# Fitting a minibinder to a peptidase M15A domain protein

The surface this binder covers is a patch of nonpolar strand and helix residues, bordered by loops that carry glycines and acidic side chains. It belongs to the peptidase M15A C-terminal domain-containing protein from Rhodobacterales. Every structure and binding change here comes from a computer model's assessment of predicted interfaces, not from measurement.

Target sequence: MFTLCQSDTAAEQGIYNLPHDADVVENLTRLCRQVLQPAIDHFDLPLFVTSGYRCPTLNTEIGGLPDSQHLRGEAADIMMGGIANDTLALWIIENTDFDELILEKFDPRCGEYGWVHVSCVAAGNRKKVSTFDGDTFHDGFHYFDLAGK

Starting minibinder, 92 residues: MRRFRLGRNGNWFRVELRSPEDGEYYYLLLARSYDPDRGYFASLSQEPSEGIYANLIERKTREEVLRYFEEEHPHLAPLVAEAFDRFLREAR

Computed backbone of the complex, before any changes:
């Protein structure tokens, strides 16, 4: 069973969330090798995956975008136990060959609130960085006051 | 790998458990939260790989973590309690 395919929602809804496509397995392996493992090696902290591969049924059930990189095994939503998500995000931005990173719902008052969305593709990684404040995606890395959001 | 590993800064502890009920191997991760109000993370898996974890539980106290294991994995619970005590001793 692949750790990057685990989902509480899939278990609760009886959704089979394991990839049938060898390309998805290759994408998950690349994401681990190029992004996740380097972060683990650097911080020496456990990396938690809250969402990784999503089959189409699961993606729809959780309200994911129809063109989500999660559908292809190219992305994971992560955090690390013991550091704030902005610290994790900034290290990944500076040190890995990633395609897209989104700092999602980061609250500077609670550094483990929210998550880091990160992706990796076989060729042409864009190193695109965005911030999601809970309502709007903003280009680049930004801090927002999330009071009331 | 020996039977356990402790993170360099004492924030996490990983140990292999052998169930007395079925003889199967389980891999327990215990970790401290960044936020002191969130307490501890625990993850139990039959996958031997390290570093990446899912199916997390989060509880504020050692006793609440152990209660989860007493309810969900009663045959492992004494081993989890021993592991947790070792984690707290080694992570001081």
């Amino acid at each position: 069973m692949f750790t990057l395919c685990q989902s509480d929602t899939a278990a609760e809804q009886g959704i089979y969330n394991l990839p049938h496509d060898a390309d998805v397995v290759e994408n998950l392996t690349r994401l681990c090798r190029q992004v996740l493992q380097p972060a683990i090696d650097h911080f020496d902290l456990p990396l938690f995956v809250t969402s990784g591969y999503r089959c189409p049924t699961l993606n729809t059930e959780i309200g994911g975008l129809p063109d989500s990189q999660h559908l292809r095994g190219e992305a994971a939503d992560i955090m690390m136990g013991g550091i704030a998500n902005d610290t994790l995000a900034l290290w990944i931005i500076e040190n890995t060959d990633f395609d897209e990173l989104i700092l999602e719902k980061f609250d500077p008052r609670c550094g483990e609130y929210g998550w880091v969305h990160v992706s990796c593709v076989a060729a042409g990684n864009r190193k695109k960085v965005s911030t999601f404040d809970g309502d709007t995606f903003h280009d680049g890395f930004h801090y927002f006051d999330l009071a009331g959001k | 790998m020996r039977r356990f590993r402790l993170g360099r800064n004492g924030n996490w502890f990983r140990v292999e458990l052998r169930s007395p009920e079925d003889g199967e191997y389980y891999y327990l991760l215990l970790a401290r939260s960044y936020d002191p109000d969130r307490g501890y993370f625990a993850s139990l898996s039959q996958e031997p790989s390290e570093g990446i974890y899912a199916n997390l539980i989060e509880r504020k106290t050692r006793e609440e973590v152990l209660r989860y294991f007493e309810e969900e994995h009663p045959h492992l619970a004494p081993l989890v309690a021993e592991a947790f005590d070792r984690f707290l001793r080694e992570a001081r």

Each mutant carries one or more swaps in the binder and is compared with the incumbent, the best design so far, from which it is made.

## 1. What does p.Ala54Val do?

Binder Ala54 sits in a loop against target Gln6. With valine, predicted affinity is higher, and the swap is kept. Val54 touches target Thr3 as well as Gln6, suggesting that its branched side chain fills spare room.

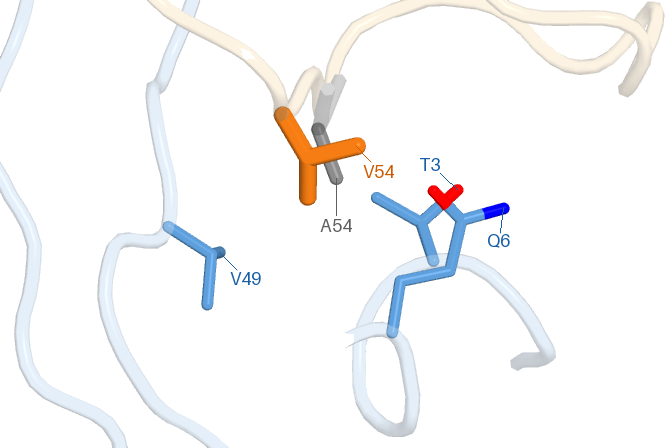
The p.Ala54Val swap near target Thr3, Gln6 and Val49, with the old side chain gray, the new one orange and target residues blue. Dashes in these pictures mark polar contacts in a single prediction; the discussion ignores those that don't recur across predictions.

## 2. How does p.Phe41Val fare?

Phe41, on the binder's third strand, rests against target Phe48, Met79, Gly81 and Glu112. The mutant is predicted to bind far more weakly. It cannot be placed reliably, but valine probably lacks the reach to span this patch.

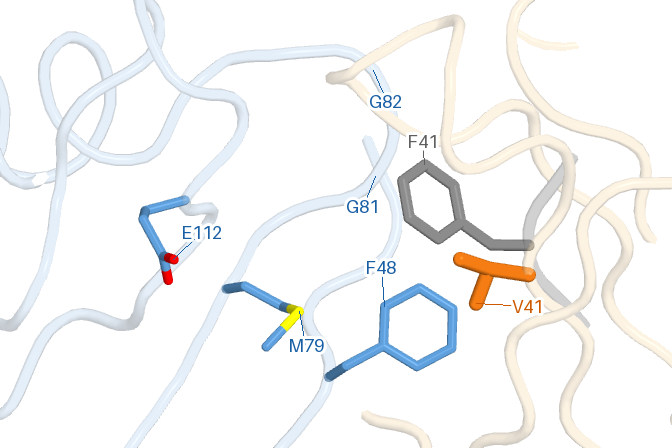
The p.Phe41Val swap beside target Phe48, Met79, Gly81 and Glu112.

## 3. What follows from p.Tyr34Pro?

Binder loop residue Tyr34 lies across target Gly82, Ile83, Ala84 and Glu112. Predicted binding is greatly reduced. No dependable complex emerges; losing the broad ring and constraining the backbone could both contribute.

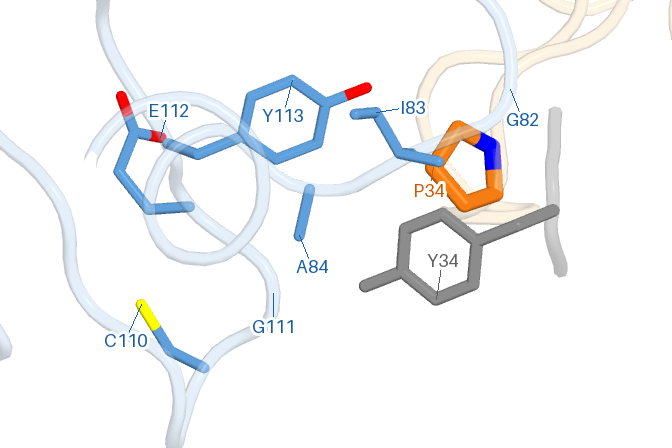
The p.Tyr34Pro swap with target Gly82, Ile83, Ala84 and Glu112.

## 4. What happens with p.Tyr53Arg?

In another binder loop, Tyr53 covers target Pro46 and Phe48 and makes backbone-to-backbone hydrogen bonds with Leu47 and Val49. Arginine is expected to hurt badly. Its position is uncertain, but a flexible, charged chain seems a poor match for these nonpolar rings.

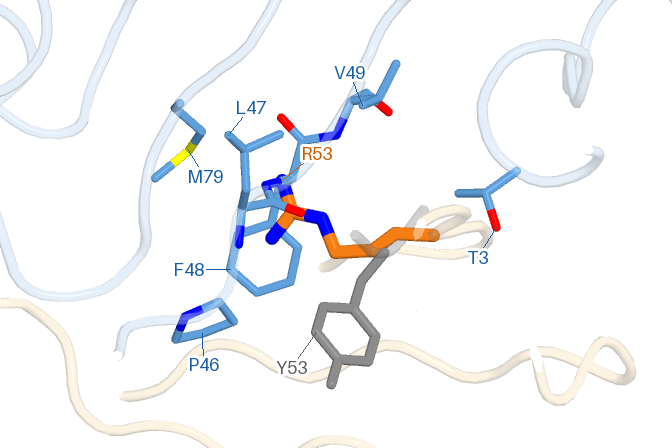
The p.Tyr53Arg mutant laid onto the earlier pose, near target Pro46, Leu47, Phe48 and Val49.

## 5. How does p.Leu56Met compare?

Leu56, in a binder loop, leans on target Phe48. The methionine mutant is predicted to bind more tightly and becomes the incumbent. Met56 touches the same residue, while binder Arg8 loses its salt bridge to target Asp44. These contacts do not explain the gain, though flexible methionine may fit the ring more closely.

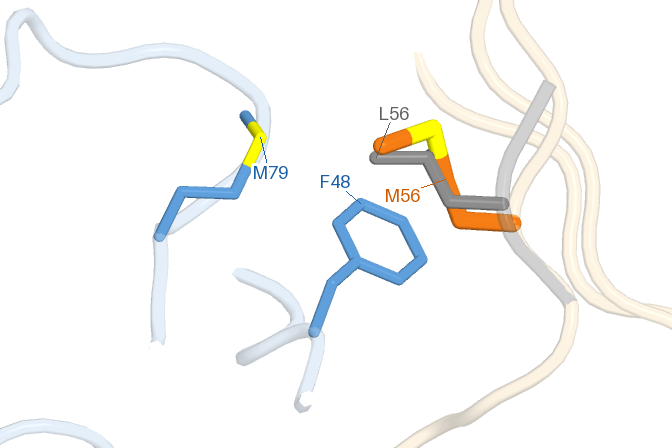
The p.Leu56Met swap next to target Phe48 and Met79.

## 6. What is the effect of p.His75Glu?

His75, in the binder's second helix, has no lasting contact with the target. Predicted binding is essentially unchanged, so the incumbent stays. Glu75 is likewise off the interface, and the return of binder Arg8's salt bridge brings no evident benefit.

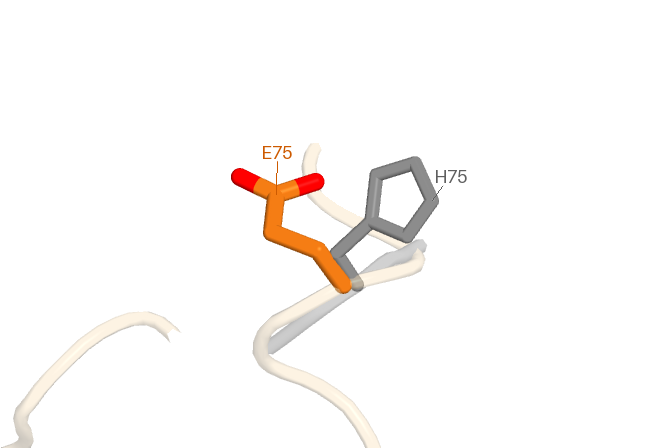
The p.His75Glu swap, with no target residue near enough to draw.

## 7. What do p.Leu29Phe, p.Glu47Ser and p.Gly51Val do together?

Leu29, on the binder's second strand, meets target Pro46 and Phe48. Among the binder's loop residues, Glu47 grazes target Thr3 and Gln6, and Gly51 hydrogen-bonds to the backbone of target Leu47. Predicted affinity is much lower, and the binder's placement is unreliable. Added bulk at 29 or 51 might crowd the interface, but no swap can be singled out.

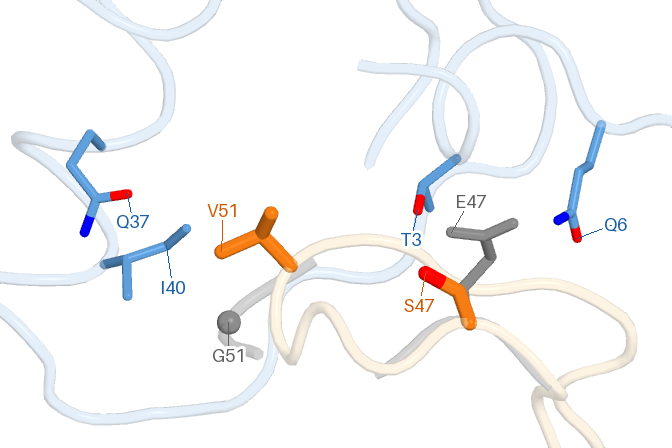
The p.Gly51Val and p.Glu47Ser swaps laid onto the earlier pose, near target Thr3, Gln6, Gln37 and Ile40.

## 8. Where does p.Glu21Val lead?

Binder Glu21 occupies a loop position with no regular target partner. Predicted affinity stays about level, and the swap is set aside. Valine finds no partner either, and binder Arg8's salt bridge again reappears without an overall gain.

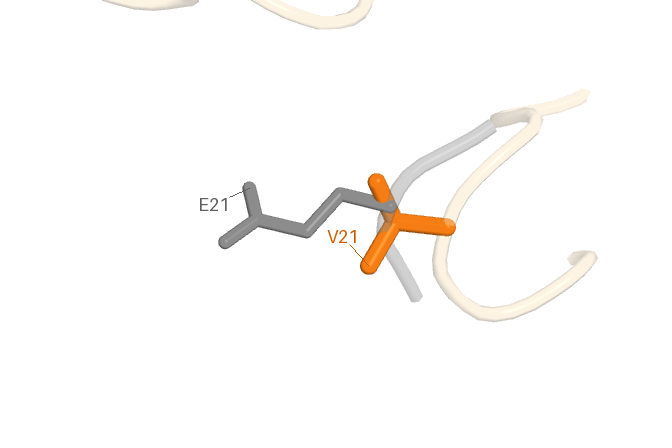
The p.Glu21Val swap, with no target residue within drawing distance.

## 9. How does p.Tyr34Pro behave alongside Met56?

In this incumbent, binder Tyr34 touches target Gly82, Ile83 and Glu112, and its backbone hydrogen-bonds to Glu112. Proline is again expected to hurt, though less severely. Pro34 reaches only target Gly82, and binder Ser33 loses its bond to Glu112. Proline lacks both the aromatic ring and a backbone NH, which probably outweighs contacts gained elsewhere with target Asp44 and Pro46.

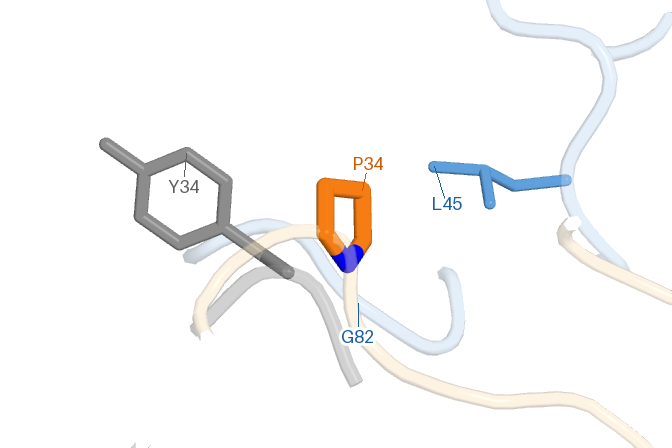
The p.Tyr34Pro swap near target Leu45 and Gly82, with the old binder laid onto the new pose.

## 10. What comes of p.Arg8Tyr, p.Asn11Thr and p.Tyr53Lys?

These binder loop residues line one stretch of the target: Arg8 meets Asp44, Asn11 meets Leu45, and Tyr53 spans Pro46 through Val49. Predicted binding is sharply reduced, with no trustworthy arrangement to inspect. Lysine at 53 echoes the earlier arginine, although the other swaps may share responsibility.

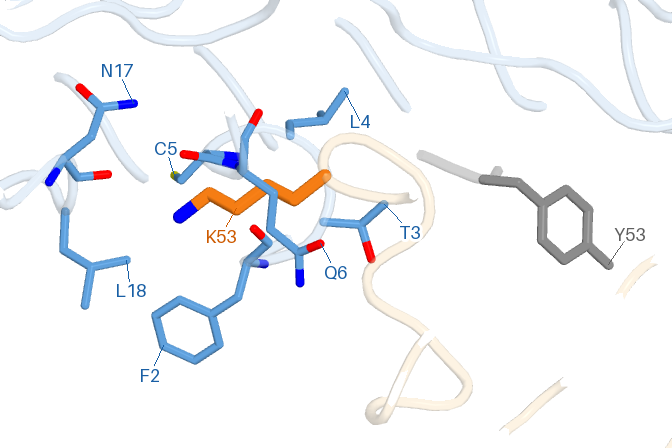
The p.Tyr53Lys swap laid onto the earlier pose, with target residues including Phe2, Thr3 and Gln6.

## 11. How do p.Tyr34Arg, p.Glu47Asp and p.Gly51Ser combine?

In the binder's loops, Tyr34 contacts target Gly82, Ile83 and Glu112, Glu47 skims target Thr3 and Gln6, and Gly51 pairs with target Leu47's backbone. The mutant is predicted to bind much more weakly. Its contacts cannot be assigned, but offering a positive charge near target Glu112 is evidently not enough in this combination.

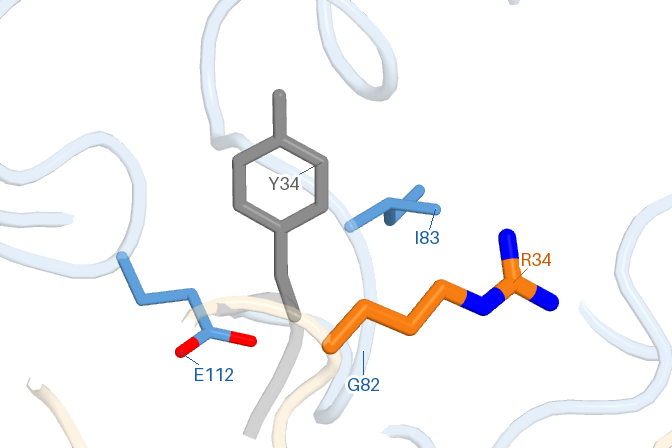
The p.Tyr34Arg swap laid onto the earlier pose, beside target Gly82, Ile83 and Glu112.

## 12. What about p.Arg8Pro?

Binder Arg8 lies against target Asp44 and hydrogen-bonds to it through the loop backbone. Predicted affinity is lower with proline. Pro8 still touches Asp44, but the hydrogen bond disappears and binder Trp12 no longer nestles against that residue. Proline's missing NH is a likely cause.

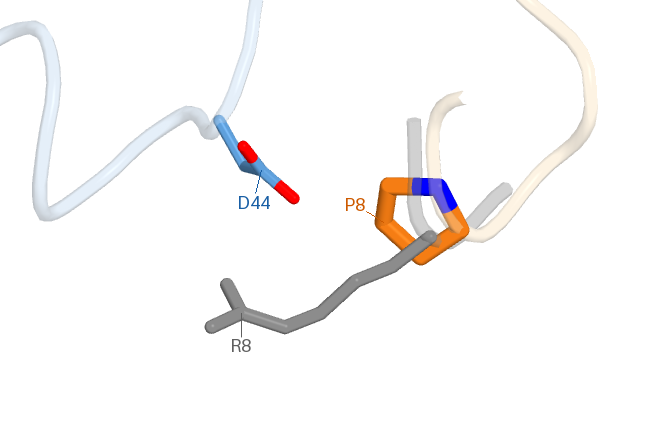
The p.Arg8Pro swap beside target Asp44.

## 13. What results from p.Phe4Arg, p.Glu21Val and p.Glu58Gln?

Binder loop residues Phe4 and Glu21 lie off the interface, while Glu58, on the fourth strand, sits near target Glu112. Predicted binding is improved, and all three swaps are carried forward.

Arg4 and Val21 remain off the interface, and Gln58 brushes target Glu112 and Tyr113. Binder Arg8 regains its salt bridge, Ala31 meets target Pro46, and Tyr34 hydrogen-bonds to target Gly111's backbone. Relief of repulsion between the glutamates is a plausible reason. Val21 alone makes little difference, but a contribution from Arg4 cannot be excluded.

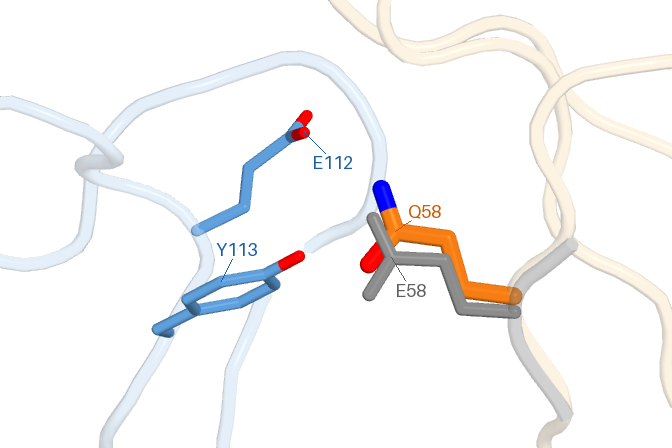
The p.Glu58Gln swap near target Glu112 and Tyr113.

## 14. How does p.Phe41Thr turn out?

Binder Phe41 still spans target Phe48, Met79, Gly81 and Glu112. Threonine is expected to hurt. It retains only Phe48, and new contacts from binder Asp35 to target Cys110, Gly111 and Glu112 apparently cannot compensate. Like valine, it seems too short.

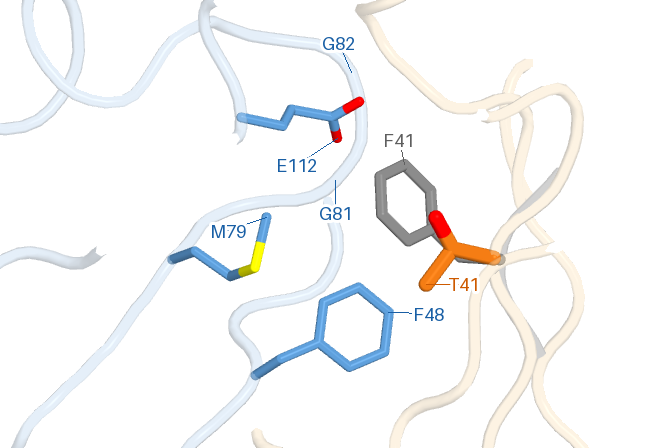
The p.Phe41Thr swap with target Phe48, Met79, Gly81 and Glu112.

## 15. What happens with p.Arg8Lys, p.Tyr53His and p.Asn55His?

In the binder's loops, Arg8 forms a salt bridge with target Asp44, Tyr53 covers target Pro46 and Phe48, and Asn55 just reaches target Gln6 and Asp8. Predicted affinity is far lower.

His53 keeps tyrosine's partners, and His55 even gains hydrogen bonds to Gln6 and Asp8. However, Lys8 lacks the salt bridge, binder Ala31 leaves target Pro46, and binder Ser49 loses its bond to target Thr3. These mixed changes do not clearly explain so large a drop.

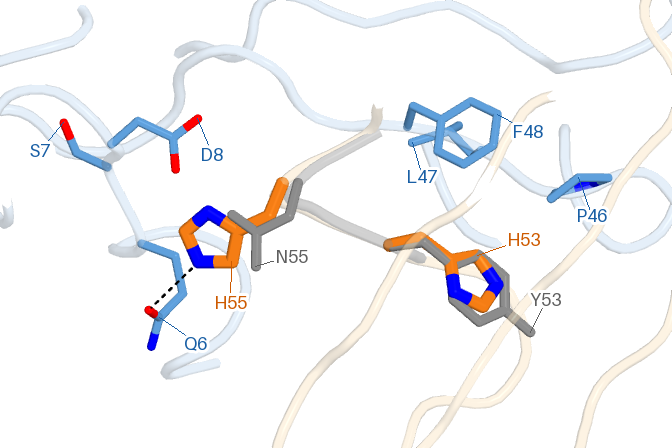
The p.Tyr53His and p.Asn55His swaps near target Gln6, Asp8, Pro46 and Phe48.

## 16. How do p.Asn11Tyr, p.Arg38Glu and p.Glu47Ser fare?

All three are binder loop positions. Asn11 touches target Leu45, Arg38 contacts target Cys110 and hydrogen-bonds to Arg109's backbone, and Glu47 grazes target Phe2, Thr3 and Gln6. Together the swaps are expected to hurt greatly.

Tyr11 keeps Leu45 and Ser47 skims Thr3, but Glu38 merely brushes target Tyr113, and binder Arg8 loses its salt bridge. Placing an acid near the target's Glu112 loop may contribute, though that swap is not tested alone.

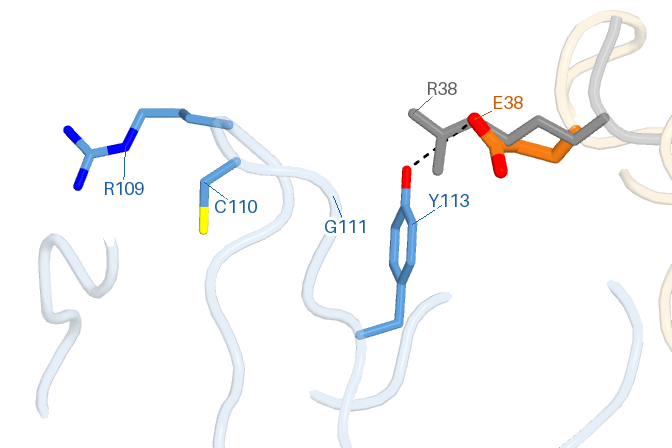
The p.Arg38Glu swap beside target Arg109, Cys110, Gly111 and Tyr113.

## 17. What follows from p.Arg8His, p.Leu29Phe and p.Ala31Leu?

Binder Arg8 engages target Asp44. On the binder's second strand, Leu29 and Ala31 both meet target Pro46, with Leu29 also reaching Phe48. Predicted binding is strongly reduced, and no reliable complex is found. Crowding around Pro46 and weaker charge pairing with Asp44 are both possible reasons.

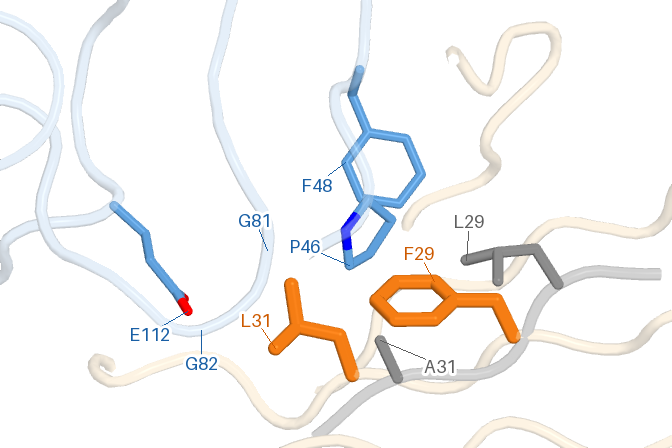
The p.Leu29Phe and p.Ala31Leu swaps near target Pro46 and Phe48.

## 18. What does p.Phe41Arg do?

Binder Phe41 touches target Phe48, Met79 and Gly81, along with acidic Glu112. The arginine mutant is predicted to bind far more weakly. Arg41 forms a salt bridge with Glu112 and keeps Phe48 and Met79, but loses Gly81, while other contacts slip along target Asp44 to Pro46. A charge pair apparently cannot replace the ring's nonpolar fit.

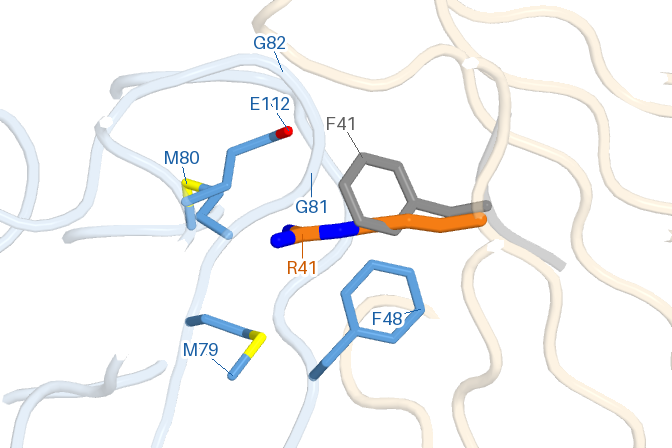
The p.Phe41Arg swap among target Phe48, Met79, Gly81 and Glu112.

## What does this target want from a binder?

The best design is mutant 13, which carries p.Phe4Arg, p.Glu21Val, p.Ala54Val, p.Leu56Met and p.Glu58Gln. It is predicted to bind far more tightly than the start, and its interface is modelled with confidence.

Final sequence: MRRRRLGRNGNWFRVELRSPVDGEYYYLLLARSYDPDRGYFASLSQEPSEGIYVNMIQRKTREEVLRYFEEEHPHLAPLVAEAFDRFLREAR

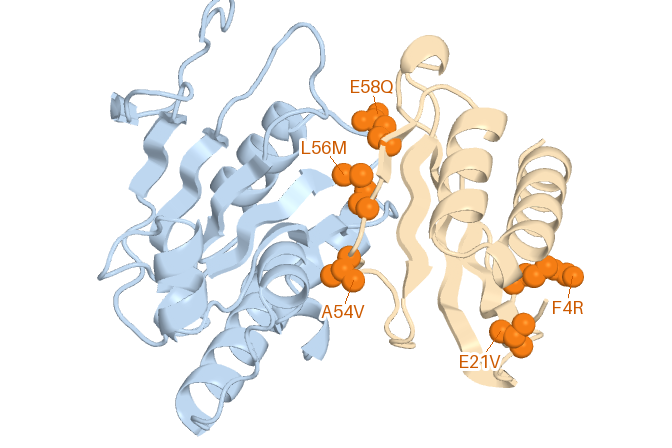
The final complex, with the target pale blue, the binder pale orange and side chains that differ from the start as orange spheres.

The predictions favor nonpolar cover for target Pro46, Phe48 and Met79. Binder Phe41 and Tyr53 supply rings that no tested replacement matches, supported by Leu29 and Ala31. Beside them, methionine at 56 and valine at 54 each improve predicted binding. Binder Ile52 adds nonpolar contact with target Leu36 and Ile40, and the backbones of binder Gly51 and Tyr53 pair with the target's strand.

At the edges, the predictions favor tyrosine at binder position 34, lying across target Gly82 to Ala84, and Arg8 and Trp12 around target Asp44. The backbone hydrogen bond from Arg8 appears to matter more than its salt bridge, which comes and goes. Near the target's Glu112 loop, positive Arg38 and neutral Gln58 look preferable to acids, although that evidence comes from combined swaps.

They disfavor proline at binder positions 8 and 34, short or positively charged side chains at 41, and a positive charge at 53. Extra bulk at 29, 31 or 51 is suspect but never tested alone. Above all, the predictions favor keeping the aromatic contacts intact and refining the fit around them.